User: The target is a cupin type-2 domain-containing protein from Actinomycetota.

Target sequence: MNNIFNEKDIEKKIFDDRWVRFAFGSQGKSKTKNLNLGITEFKKNKMSLTHKHDIDEALYILYGKGTVKIGNRSHKVKTGDFIYVPRGTDHTMITDCESDLKIFFIFSGEITIDH

Starting minibinder: VKKFKISAKLLPVYEEFAEQYEKWQKGEVSAEEVIEFVRRKLRERPEDFFELLKEAGLIKTREEFERLLNGEDEEDKEDLEFFFEALYILFKSQ

Predicted starting complex, target first:
């Protein structure tokens, strides 16, 4: 297991609206069971799919701004904000029209596949 | 990614959204003006917008949609700014 590395050493996983670099976790550069975290950068003027998961998520905005809908309420977010998304809560991200949005994300443990 | 098509009846509404979005980016309209614009459009074609927002996964229930139309507090108004941006992005993606 590699304990220390730079984000630049993590290959990007590319999606239409963003890229993701998984640092730790089942998809991580280092495979870990109790941590699932990384960084992502959403393209400006994009909307994520609405989704939820059975594990808590925390986000920290590294740079940029946008709006997040968590459950039934929306919140403007910007550089330096922390965001908590409880498990089972629908959420959707919209990025600002002029700024990409870079986020450090953490899931509270391993994402479990259903049996 | 869920695929869906916006009703042809809503295509003229996209042009109005695009015009308002451009003004909003330039700071030519206020948040209050955007909120009023969005509510007016939703009220003109409520069933079409309800189905669009539901298919897009942005709302789940009729009660959520009714709060978009009629909610009066600051949080309801902030939600409408979110939906303005969301609808513009949905229309643009067609």
């Amino acid at each position: 297991m590699n304990n220390i590395f730079n984000e630049k050493d993590i290959e990007k996983k590319i999606f239409d609206d963003r890229w993701v670099r998984f640092a730790f976790g089942s998809q991580g550069k280092s495979k870990t069971k109790n941590l699932n975290l990384g960084i992502t950068e959403f393209k400006k003027n994009k909307m994520s799919l609405t989704h939820k998961h059975d594990i808590d998520e925390a986000l920290y905005i590294l740079y940029g701004k946008g709006t997040v809908k968590i459950g039934n309420r929306s919140h403007k977010v910007k550089t330096g904000d922390f965001i908590y998304v409880p498990r089972g809560t629908d959420h959707t991200m919209i990025t600002d029209c002029e700024s990409d949005l870079k986020i450090f994300f953490i899931f509270s443990g391993e994402i479990t596949i259903d049996h | 990614v869920k695929k869906f098509k916006i009703s042809a009846k809503l295509l003229p509404v996209y042009e109005e959204f695009a015009e308002q979005y451009e003004k909003w980016q330039k700071g030519e309209v206020s948040a209050e003006e955007v909120i009023e614009f969005v509510r007016r459009k939703l009220r003109e074609r409520p069933e079409d917008f309800f189905e669009l927002l539901k298919e897009a996964g942005l709302i789940k229930t009729r009660e959520e949609f009714e709060r978009l139309l009629n909610g009066e507090d600051e949080e309801d108004k902030e939600d409408l700014e979110f939906f303005f941006e969301a609808l513009y992005i949905l229309f643009k993606s067609q």

All structures and binding effects discussed here are computed, and none is measured.

What does V1S+E85R do to the binder?

Expert: It comes out far ahead in the prediction and becomes the parent. Binder Glu85 only rested against target Ile94. Arg85 keeps that contact and adds hydrogen bonds to target Asn45 and the Thr95 backbone, though a few contacts elsewhere disappear. Ser1, like the valine before it, grazes target Leu49. Arginine's reach and hydrogen-bond donors probably explain the gain, but neither replacement is tested alone.

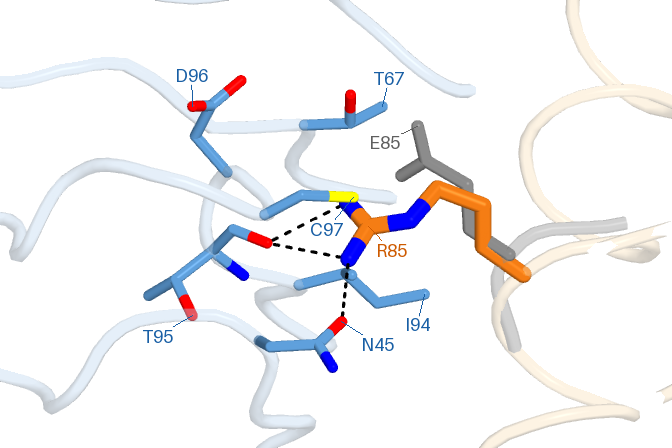
E85R near target Asn45, Ile94 and Thr95, with the old side chain gray, the new one orange and target residues blue. Each close-up shows one of several predicted models, with close polar atoms joined by dashes; a bond that most other predictions lack is treated as absent in the text.

User: What about I89H?

Expert: The calculation favors it, so it is carried forward. In the parent, binder Ile89 touches only target Met47, while His89, on the same helix as Arg85, lies against Asn45, Lys46 and Met47. A flat, polar ring seems to suit this partly polar loop.

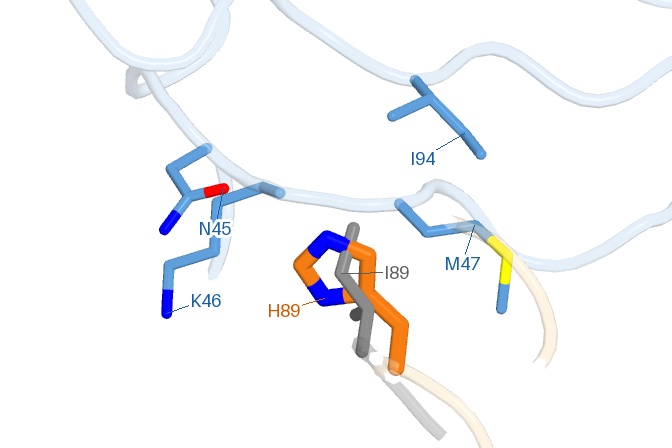
I89H beside target Asn45, Lys46 and Met47.

User: How does E75Q fare?

Expert: This variant falls behind in the prediction, and the parent stays. Binder Glu75 forms a salt bridge with target Arg73. Neutral glutamine still touches Arg73 and hydrogen-bonds to the Ser74 backbone, but cannot pair charges. That loss may be the cost, although binder Arg85's hydrogen bonds and the bridge from binder Glu64 to target Lys69 also vanish.

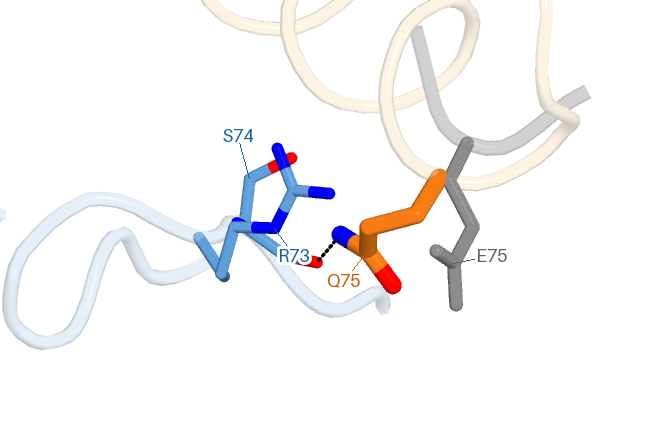
E75Q with target Arg73 and Ser74.

User: And A86L+L90F?

Expert: It is strongly disfavored by the calculation and is dropped. Binder Ala86 sits at the edge of target Met47 and Ile94, and binder Leu90 rests on Met47. With both enlarged, the binder has no reliable predicted placement, so the new contacts cannot be read. Crowding by either side chain is a plausible cause.

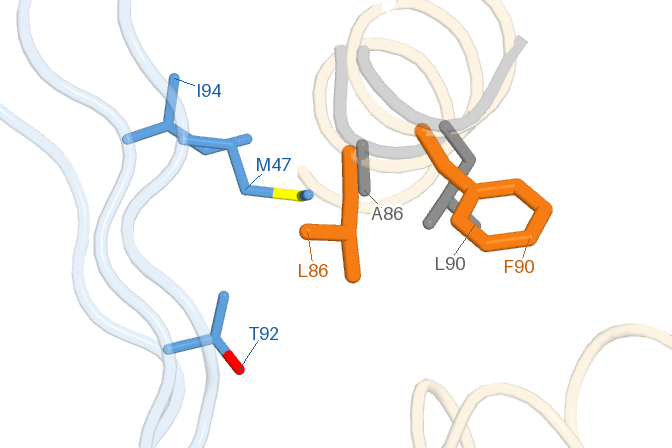
A86L+L90F near target Met47, Thr92 and Ile94.

User: What happens with A56I+E81G?

Expert: The prediction puts it far behind the parent. Binder position 56 skims target Thr50 with either side chain, and Gly81 gives up only a faint contact with target Lys76. Binder Arg85 also loses target Asn45, and binder Leu90 loses Met47. These changes hardly explain so large a drop. Glycine may destabilize the main binding helix, or isoleucine may fit poorly.

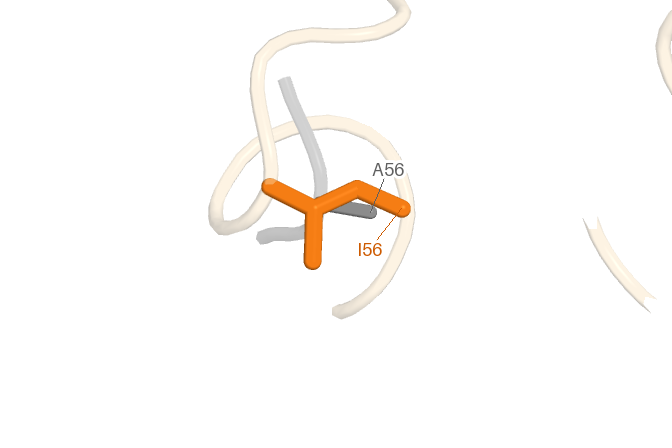
A56I, with no target residue close enough to draw.

User: What is the effect of R85H+H89N?

Expert: This pair also lands far behind in the prediction. Binder His85 still meets target Ile94 but lacks arginine's hydrogen bonds to Asn45 and Thr95. Binder Asn89 keeps Met47 while letting go of Asn45 and Lys46. Both side chains are smaller, and together they probably loosen the hold on this patch.

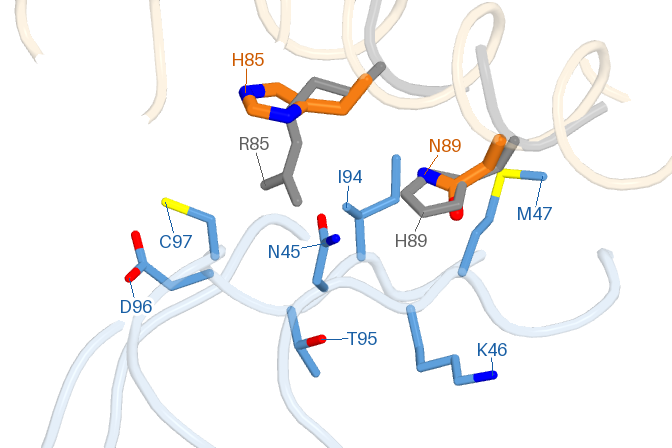
R85H+H89N facing target Asn45, Lys46, Met47, Ile94 and Thr95.

User: How about K60V+E81K?

Expert: The calculation disfavors it, leaving the parent in place. Binder Lys60 forms a salt bridge with target Asp90, despite lying near the positive Lys52, whereas valine only brushes Asp90. Binder Lys81 makes no lasting contact and puts a positive charge where glutamate bordered target Lys76. Either charge change could be responsible.

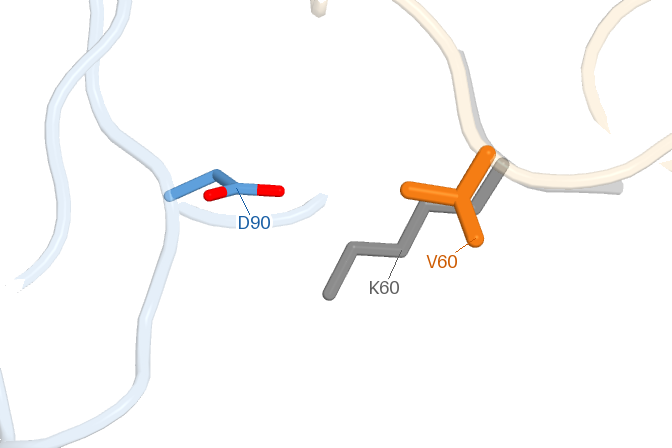
K60V beside target Asp90.

User: What does G57R+I59V give?

Expert: It comes out ahead in the prediction and is the new parent. Binder Gly57, in a loop, hardly reaches target Thr50 and Asp90. Arg57 lies against Thr50 and takes over the Asp90 salt bridge from binder Lys60, apparently tolerating target Lys52 nearby. Position 59 has no steady contact before or after, so arginine is the likelier contributor, though it is not isolated.

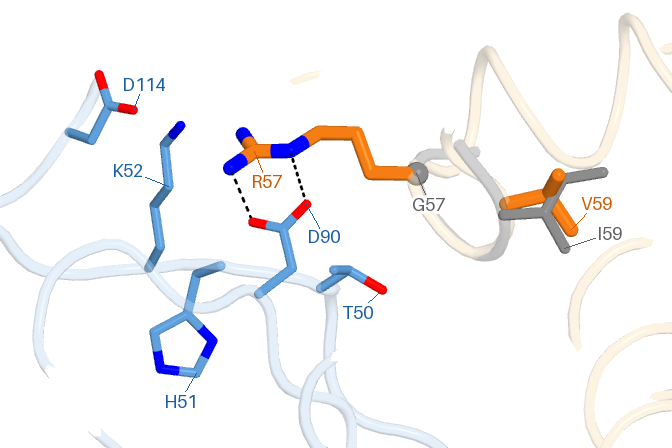
G57R+I59V near target Thr50, Lys52 and Asp90.

User: And Q25A+L52M?

Expert: The prediction is about level, and the parent is kept. Shortening binder Gln25 removes most of its contact with target Cys97, while binder position 52 stays off the interface. That Cys97 contact appears to count for little.

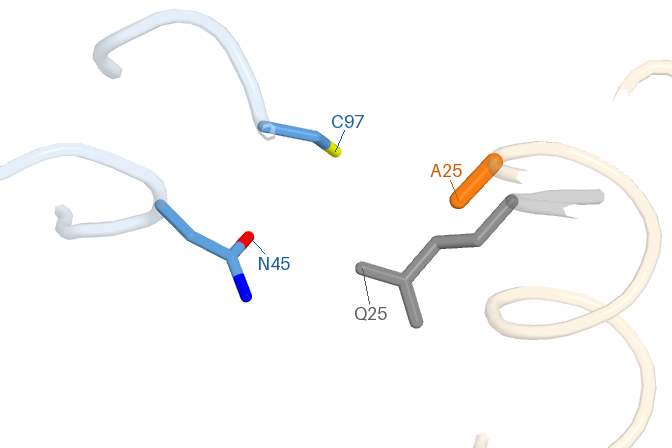
Q25A with target Asn45 and Cys97.

User: What about I6V?

Expert: The calculation shows no real preference, so Ile6 remains. Neither side chain at this binder loop position makes steady contact with the target.

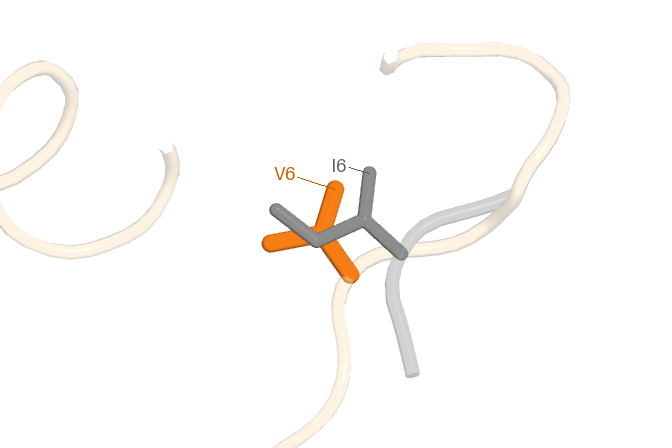
I6V, with no target residue within drawing range.

User: How does L58E+E75Y compare?

Expert: It comes out behind in the prediction and is set aside. Binder Leu58 rests on target Thr92, with a backbone hydrogen bond to Lys69. Glu58 keeps that bond, touches Met47, hydrogen-bonds to Thr50 and Thr92, and forms a salt bridge with Lys69, which binder Glu64 loses. Meanwhile, Tyr75 abandons target Arg73 and merely grazes Asn72. As with E75Q, losing the Arg73 charge pair may hurt, and tucking a charge into leucine's place could add a cost.

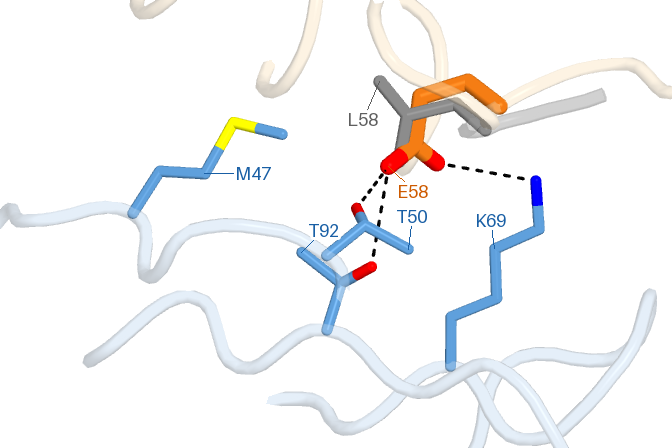
L58E among target Met47, Thr50, Lys69 and Thr92.

User: What happens with S1M+R57K?

Expert: This variant is disfavored by the calculation, so the parent stands. Binder Met1 makes fuller contact with target Leu49 than serine does. Lys57 stays on target Thr50, but the Asp90 bridge passes back to binder Lys60, and binder Arg85 loses its hydrogen bonds. Arginine's broad charged group may suit position 57 better, although Met1 could share the blame.

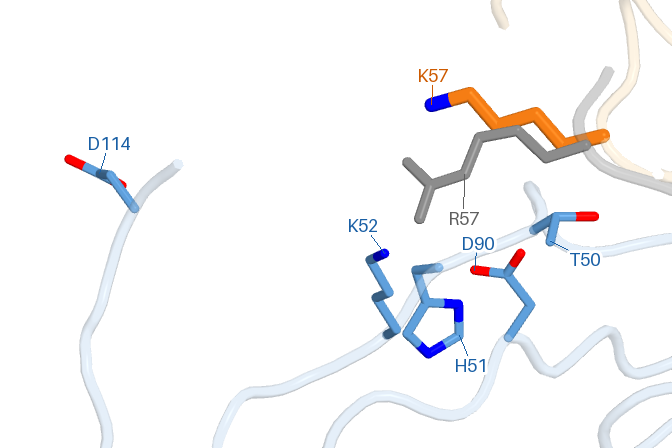
R57K near target Thr50, Lys52 and Asp90.

User: And F82G+F83Y?

Expert: The calculation disfavors it heavily, and it is not kept. Binder Phe82 spreads across target Thr67, Lys69, Ser74, Thr92 and Ile94, a strand surface that glycine scarcely touches. Tyr83 preserves phenylalanine's contact with Lys69 and adds a hydrogen bond to it. Removing the Phe82 ring probably dominates, by leaving a gap and weakening the helix.

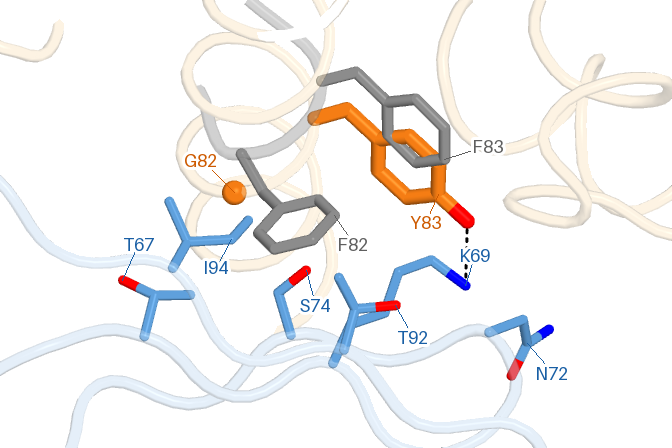
F82G+F83Y over target Thr67, Lys69, Ser74, Thr92 and Ile94.

User: What does Q25A do alone?

Expert: It roughly ties with the parent in the prediction, so Gln25 stays. Alanine again retains only a trace of the contact with target Cys97. As in Q25A+L52M, binder Arg85 loses its hydrogen bond to target Asn45, suggesting that this particular bond is dispensable.

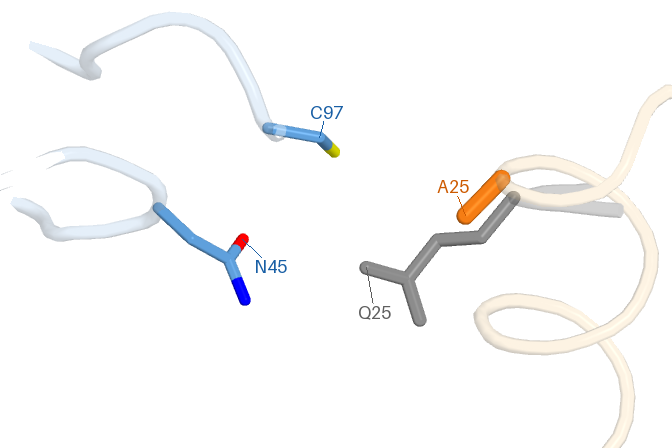
Q25A near target Asn45 and Cys97.

User: How does E64K fare?

Expert: The prediction places it behind the parent, which is retained. Binder Glu64 forms a salt bridge with target Lys69 and rests against Asn72. Lysine trades these for a hydrogen bond to the Asn72 backbone. This lone replacement suggests that a negative charge suits the spot beside Lys69.

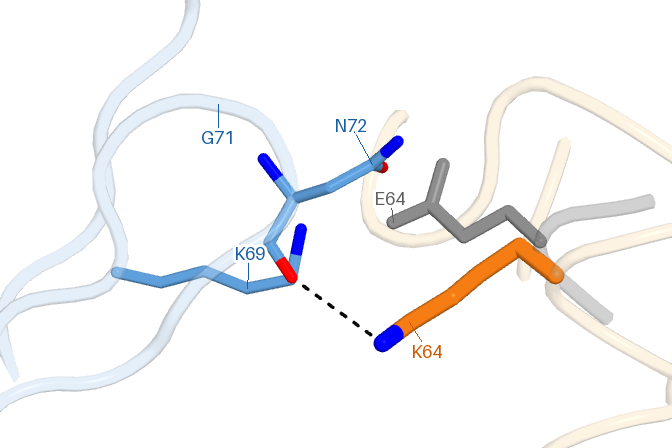
E64K with target Lys69, Gly71 and Asn72.

User: What about N70D?

Expert: The predicted outcome is essentially unchanged, and Asn70 is kept. Neither residue at this binder helix position touches the target steadily, so the added charge has no evident partner there.

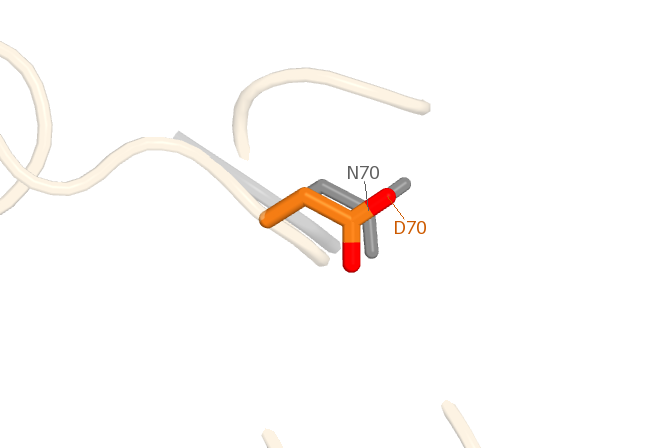
N70D, with no target residue near enough to show.

User: Which design is best overall, and what does this target want?

Expert: The best carries V1S+G57R+I59V+E85R+I89H. It comes out far ahead of the start in the prediction, with a confidently modelled interface.

Final sequence: SKKFKISAKLLPVYEEFAEQYEKWQKGEVSAEEVIEFVRRKLRERPEDFFELLKEARLVKTREEFERLLNGEDEEDKEDLEFFFRALYHLFKSQ

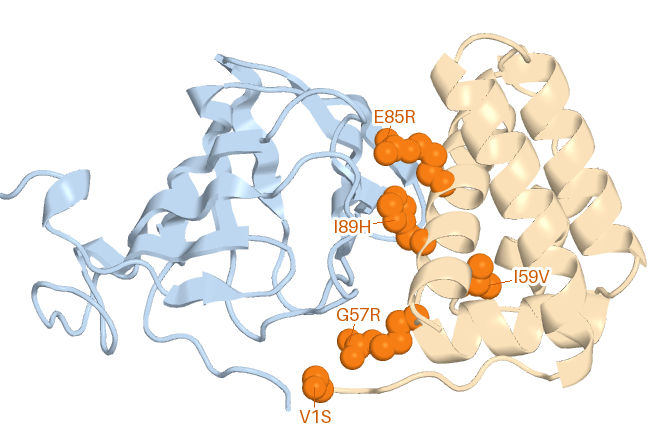
The final complex, with the target pale blue, the binder pale orange and side chains that differ from the start as orange spheres.

The predictions favor a binder helix that lays a large aromatic side chain, Phe82, across the target's strands. Further along, they favor a long hydrogen-bond donor, Arg85, by target Ile94 and Thr95, and a polar ring, His89, against the Asn45 to Met47 loop.

They also favor matched charges. Binder Glu64 pairs with target Lys69, Glu75 with Arg73, and Arg57 with Asp90. Binder Asp76 and Asp79 also pair with Arg73, though neither is varied.

The calculations argue against removing the negative charge at binder position 64 or 75 and, on evidence from paired replacements, against enlarging 86 and 90, shrinking 85 and 89, or putting glycine at 81 or 82. Conservative changes at 6 and 70, or alanine at 25, make little predicted difference.